Interviewer: The target is a polymerase nucleotidyl transferase domain-containing protein: MITQKQINEVVEVIVSKFKPEKIILFGSYASGTPTEESDLDLLVIKDSDVPSRLQNREVRKVTSGLKIPIDVIVKTKNDFEKYKDIVGTIIYPANKFGRVVYESR

The starting design is a 75-residue minibinder: SKKREEKNRKFAYFLNEKGEDALKKKFGKISPKLRQKFLKYINRVVDDSELENMSDEELKKKAEKEIKKFIKKLQ

Predicted complex (target, then binder):
């Protein structure tokens, strides 16, 4: 199972190399119900003109050496604000039931 | 763009509609874990798709096809 120390390590790597505005931990690790098969679910909010798919790829590259099973979704700040209250999106449960683990000043 | 955003919204709507129907038919009730897996799938499909020049009918057909793929992967 992924430990809090490992979660902190992942967050630090993403922050240092990707410089996002916010990171939200969601899913089973946020709800306290992880299994041995659970991925670490992270929503990474980065203000950028770069398409989300390419940003997802970049974040996966910077975290690949950590050998932690991570499922990362990257969204722009505009998309986060627009969809955080829209039930049929992954952003809604990530925002409502997730835990903010990083926020820039 | 506004056009891409509109197409993304319509496509996500069709995916949710078709997906909710299919999941309820197969499992009766959509568990929170299954719903998260489903919403993550929708997010990936919308992000990966070039939708800007598709008609509403093309979006609907694509959504149906993608939901069938998702259901197959659950087995």

Where do they meet?

Designer: Binder helix 2 covers a hydrophobic target patch of Phe26, Ile90 and Pro93, bordered by charged Asp41, Asp71 and Lys75. Binder helix 1 reaches the target's Lys82 and Gly88 loop. All structures and outcomes here are computed, not measured.

Interviewer: The first variant changes binder leucine 15 to isoleucine, lysine 33 to asparagine and leucine 39 to asparagine. Is that expected to enhance or reduce affinity?

Designer: To reduce it greatly, with no reliable binding pose. Only Leu39, on helix 2, starts with steady contacts, against target Gly88, Thr89, Ile90 and Pro93. A polar amide probably suits that surface poorly.

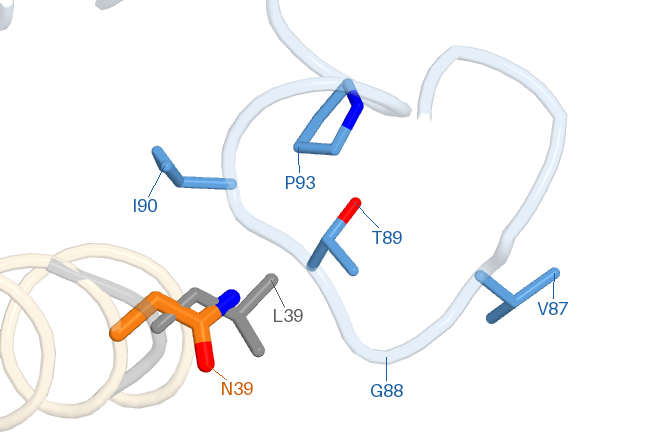
Leucine 39 to asparagine, overlaid on the earlier pose near target Ile90 and Pro93, with the old side chain gray, the new orange and target residues blue. Dashes in these pictures mark polar contacts in a single prediction; the text follows the consensus of the predictions, so the two can differ.

Interviewer: Are glutamine 36 to asparagine, lysine 40 to valine and aspartate 47 to glutamine bad news for binding?

Designer: Yes, very bad in the prediction, which finds no dependable placement. Originally, Gln36 hydrogen-bonds to target Asp41, Lys40 forms salt bridges with target Asp41 and Asp71, and Asp47 pairs with target Lys75. Removing both charges may undo that anchoring.

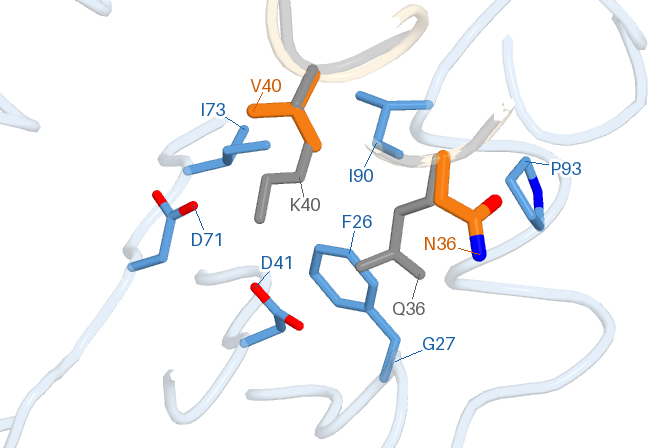
Lysine 40 to valine and glutamine 36 to asparagine, overlaid near target Phe26, Asp41 and Asp71.

Interviewer: Judge arginine 9 to methionine, leucine 39 to histidine and aspartate 47 to tyrosine: does binding drop?

Designer: Yes, predicted binding drops sharply, and the pose becomes uncertain. Arg9 has no steady partner to lose, so I suspect the loss of Leu39's packing or Asp47's salt bridge.

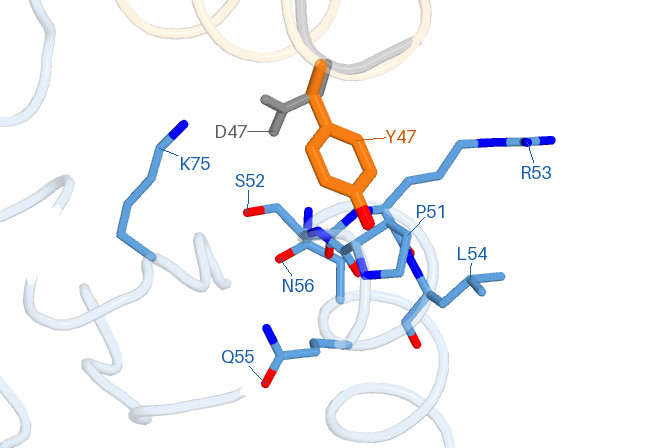
Aspartate 47 to tyrosine, overlaid near target Arg53 and Lys75.

Interviewer: Should arginine 9 to isoleucine with leucine 39 to asparagine raise or lower affinity?

Designer: It is expected to lower it greatly, leaving no convincing complex. Again a polar group replaces the leucine facing target Ile90 and Pro93, though that substitution isn't isolated.

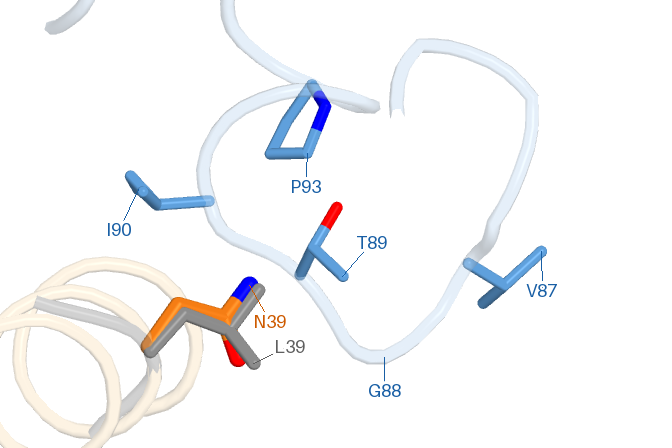
Leucine 39 to asparagine, overlaid near target Gly88, Ile90 and Pro93.

Interviewer: Do glutamate 5 to glutamine, arginine 9 to valine and lysine 40 to arginine hurt binding?

Designer: Yes, the predicted harm is large, with no trustworthy pose. Glutamine cannot keep Glu5's salt bridge to target Lys82. Arginine preserves Lys40's charge, but its broader tip may fit poorly by target Asp41 and Asp71.

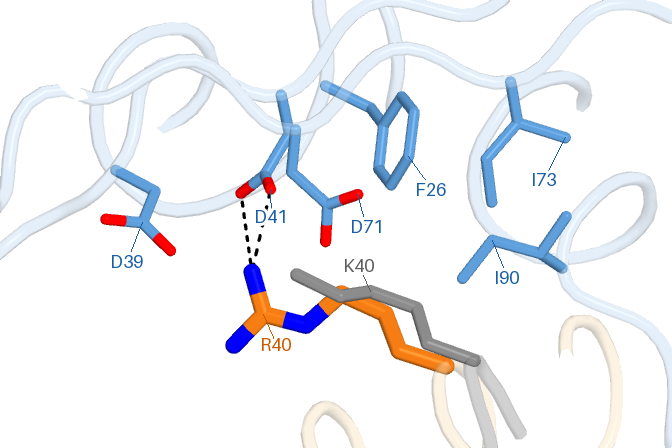
Lysine 40 to arginine beside target Asp41, Asp71 and Ile90.

Interviewer: Take asparagine 16 to glutamine with aspartate 48 to glutamate: does binding fall?

Designer: Yes, modelled binding falls steeply, and the placement is unresolved. Asn16 on helix 1 hydrogen-bonds to the backbone of target Gly88, while Asp48 on helix 3 pairs with target Arg53. Each substitution adds just one carbon, so reach may matter.

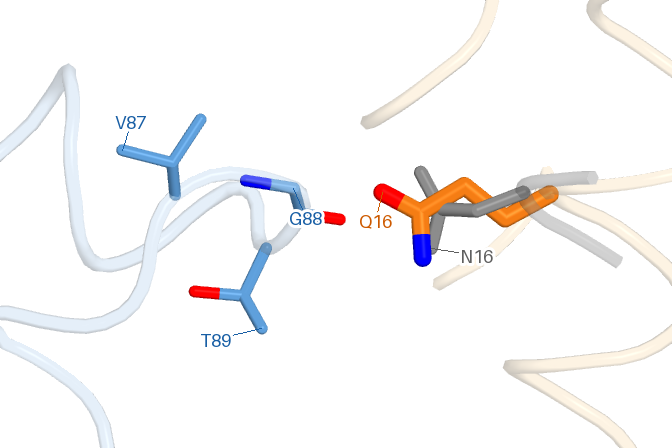
Asparagine 16 to glutamine beside target Val87, Gly88 and Thr89.

Interviewer: Are arginine 9 to glutamine, asparagine 43 to phenylalanine and aspartate 47 to arginine expected to enhance or reduce affinity?

Designer: To reduce it severely, without a credible pose. Asn43 on helix 2 and Asp47 in the following loop both engage target Lys75. Phenylalanine cannot keep the hydrogen bond, and arginine could repel that lysine.

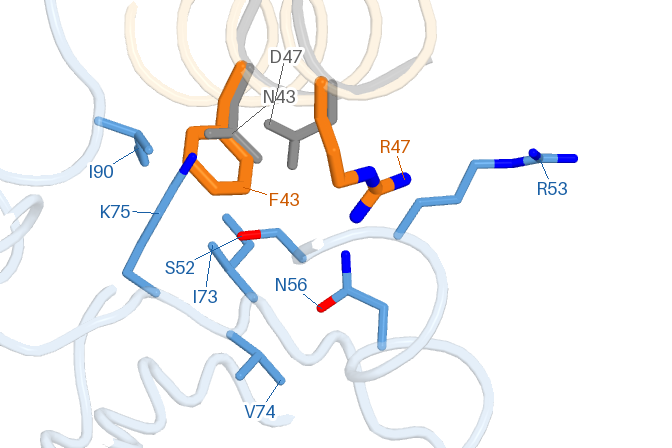
Asparagine 43 to phenylalanine and aspartate 47 to arginine, overlaid near target Arg53, Lys75 and Ile90.

Interviewer: Is glutamate 5 to glutamine with aspartate 48 to leucine bad news?

Designer: Yes, predicted binding is far worse, with no settled arrangement. Both remove acids that pair with the target, at Lys82 and Arg53 respectively, which may explain it. The starting sequence remains the working design.

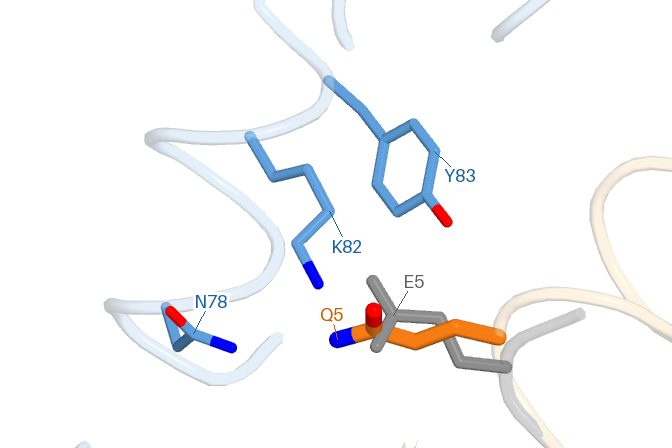
Glutamate 5 to glutamine, overlaid near target Lys82 and Tyr83.

Interviewer: Judge arginine 4 to lysine, glutamine 36 to isoleucine and isoleucine 67 to valine: does binding drop?

Designer: No, predicted binding climbs, and all three enter the working design. Ile36 gives up the hydrogen bond to target Asp41 but touches target Pro93 as well as Phe26. That nonpolar fit is the likeliest cause, since positions 4 and 67 make no steady contact. The gain comes despite binder Asp47 losing its bridge to target Lys75.

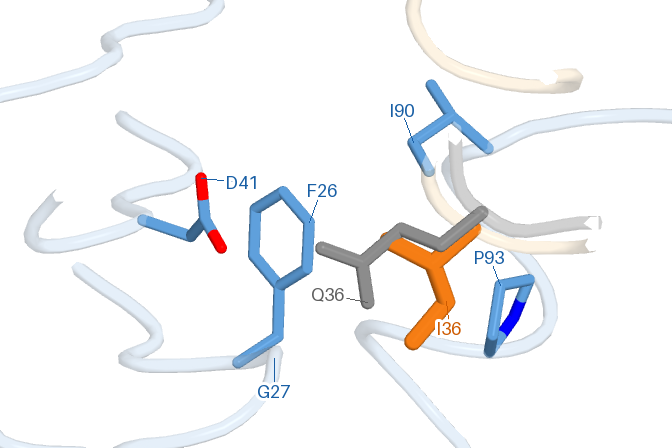
Glutamine 36 to isoleucine beside target Phe26, Asp41 and Pro93.

Interviewer: Which way should glutamate 5 to lysine, isoleucine 36 to leucine and aspartate 47 to glutamine move affinity?

Designer: Far downward, by prediction. Position 5 switches its salt bridge from target Lys82 to Asp79, Leu36 keeps isoleucine's partners, and position 47 only grazes the target either way. These contacts don't explain so large a loss.

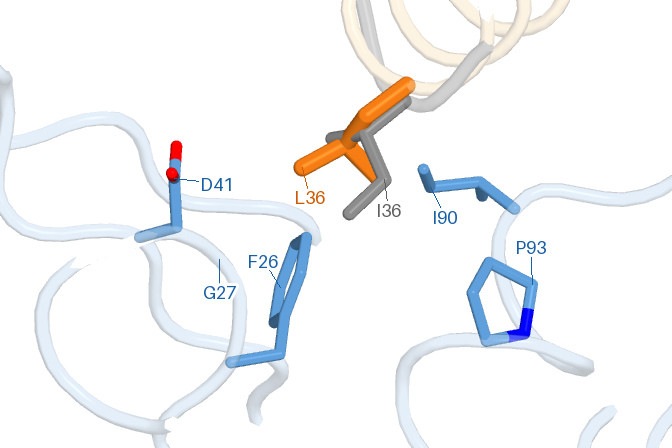
Isoleucine 36 to leucine beside target Phe26 and Pro93.

Interviewer: Are asparagine 8 to valine, proline 32 to leucine and lysine 33 to asparagine bad news?

Designer: No, good news for predicted binding, and all are kept. From little or no contact, Val8 now rests against target Tyr83, Leu32 meets target Phe97, and Asn33 hydrogen-bonds to target Thr33. Binder Glu5 and Arg9 gain packing, while Asn16 lets go of target Gly88. Covering aromatic rings with nonpolar side chains plausibly helps, but no single substitution can take the credit.

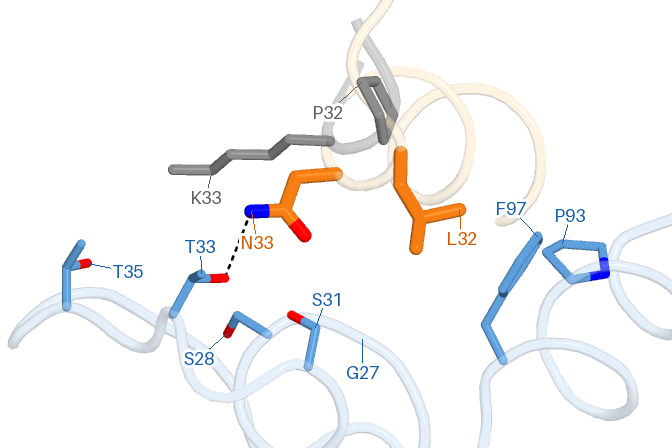
Lysine 33 to asparagine and proline 32 to leucine beside target Thr33 and Phe97.

Interviewer: Consider asparagine 16 to alanine with leucine 39 to asparagine: does binding drop?

Designer: Yes, computed binding plunges, and no reliable pose remains. Alanine trims a side chain now touching target Val87, and asparagine again removes the leucine from the hydrophobic patch. Either could contribute.

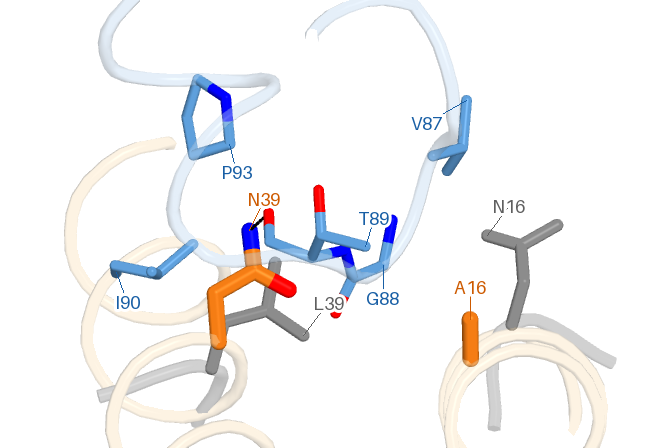
Leucine 39 to asparagine and asparagine 16 to alanine beside target Val87, Ile90 and Pro93.

Interviewer: Would arginine 9 to tryptophan, alanine 12 to histidine and asparagine 43 to leucine enhance or reduce affinity?

Designer: They are expected to reduce it greatly. Trp9 loses arginine's contact with target Ile86 and only brushes Tyr83. Leu43 keeps the packing against target Ile73 and Ile90 but cannot hydrogen-bond to Lys75. His12 trades packing against target Gly88 for a bond to its backbone, apparently too little compensation, as binder Glu5 and Lys40 also lose packing.

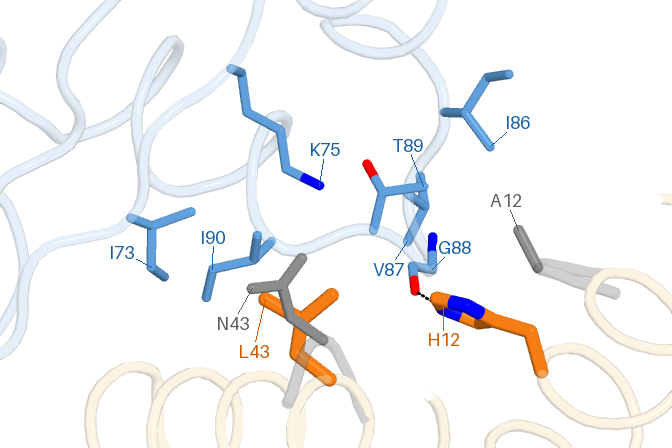
Asparagine 43 to leucine and alanine 12 to histidine beside target Lys75, Gly88 and Ile90.

Interviewer: Does leucine 15 to isoleucine with arginine 35 to tryptophan harm binding?

Designer: No, predicted binding improves, and both join the working design. Ile15 on helix 1 settles against target Gly88, which leucine only skims. Glycine leaves its backbone exposed, perhaps suiting the branched shape. Position 35 has no steady contact before or after, though it may still contribute. Binder Leu39 loses touch with target Thr89.

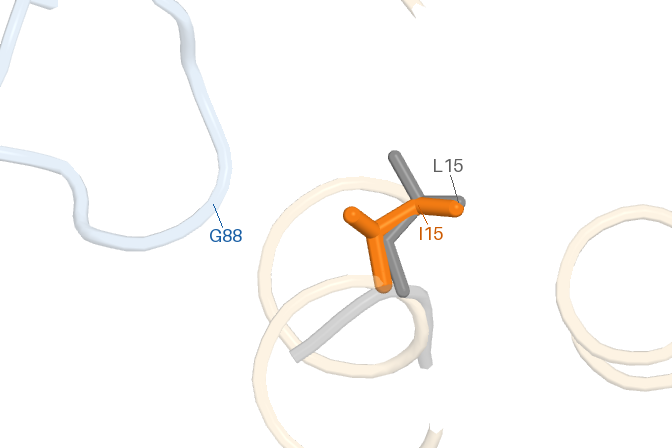
Leucine 15 to isoleucine beside target Gly88.

Interviewer: Judge alanine 12 to leucine, aspartate 47 to leucine and aspartate 48 to histidine: does binding drop?

Designer: Yes, it drops in the prediction. Leu12 only grazes the loop where alanine fits against target Gly88, and binder Glu5 and Val8 lose target Tyr83. Leu47 exchanges a salt bridge, now with target Arg53, for packing. His48 also meets that arginine and removes an acid near target Asp79, but the losses seem to outweigh this.

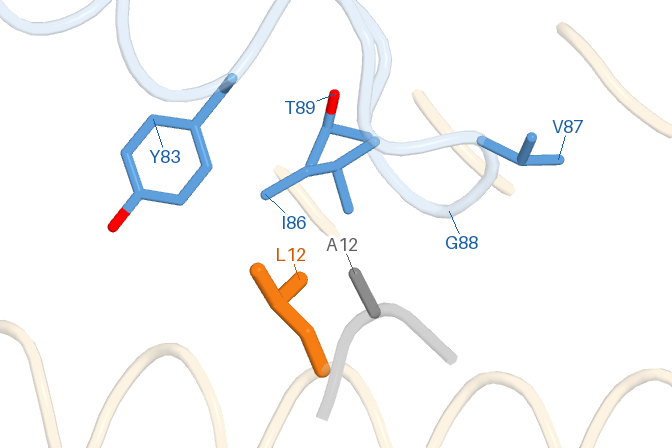
Alanine 12 to leucine beside target Tyr83, Gly88 and Thr89.

Interviewer: Is arginine 9 to isoleucine with aspartate 56 to glutamate expected to enhance or reduce affinity?

Designer: Neither: the prediction is about the same, so the working design stays. Ile9 retains target Ile86 and swaps a hydrogen bond to the backbone of target Lys82 for contact with Tyr83, perhaps an even trade. Position 56, on helix 4, has no steady partner either way.

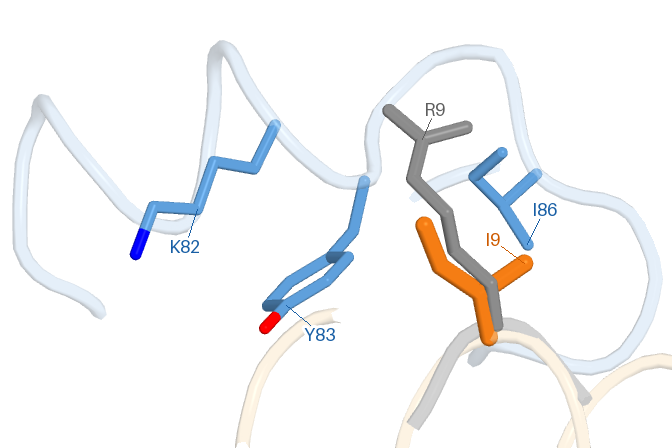
Arginine 9 to isoleucine beside target Lys82, Tyr83 and Ile86.

Interviewer: Is tyrosine 13 to phenylalanine with isoleucine 15 to histidine bad news?

Designer: Yes, predicted binding is worse. Binder positions 13 and 16 both lose target Val87. That may outweigh His15's added hydrogen bond to the backbone of target Gly88 and binder Trp35's new contacts with target Tyr92 and Pro93.

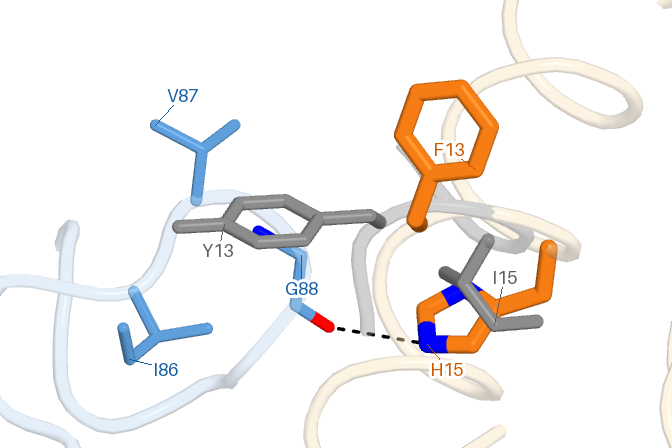
Isoleucine 15 to histidine and tyrosine 13 to phenylalanine beside target Val87 and Gly88.

Interviewer: Which design comes out best?

Designer: The working design carrying Lys4, Val8, Ile15, Leu32, Asn33, Trp35, Ile36 and Val67. It has a confidently modelled interface and is predicted to bind far better than the start: SKKKEEKVRKFAYFINEKGEDALKKKFGKISLNLWIKFLKYINRVVDDSELENMSDEELKKKAEKEVKKFIKKLQ

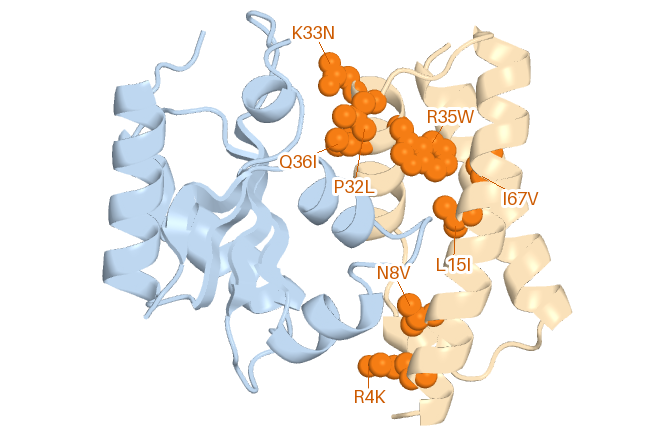
The whole final complex, with the target pale blue, the binder pale orange and side chains that differ from the start as orange spheres.

Interviewer: What does this target want from a binder?

Designer: The predictions favor a nonpolar stripe on helix 2: Leu32 against target Phe97, Ile36 against target Phe26 and Pro93, and Leu39 against target Gly88, Ile90 and Pro93. Around it they favor matched polar partners: Lys40 for target Asp41 and Asp71, Asn43 for target Lys75, Asp47 for target Arg53, and Asn33 for target Thr33.

On helix 1 they favor close packing, with Glu5 and Val8 at target Tyr83, small Ala12 and branched Ile15 at target Gly88, and Tyr13 and Asn16 at target Val87. Binder position 9 appears to accept arginine or isoleucine.

Because the substitutions come in groups, these individual preferences are inferences. The predictions argue against polar residues at binder position 39, bulk at 12, and giving up the polar pairings at 40, 43 and 47.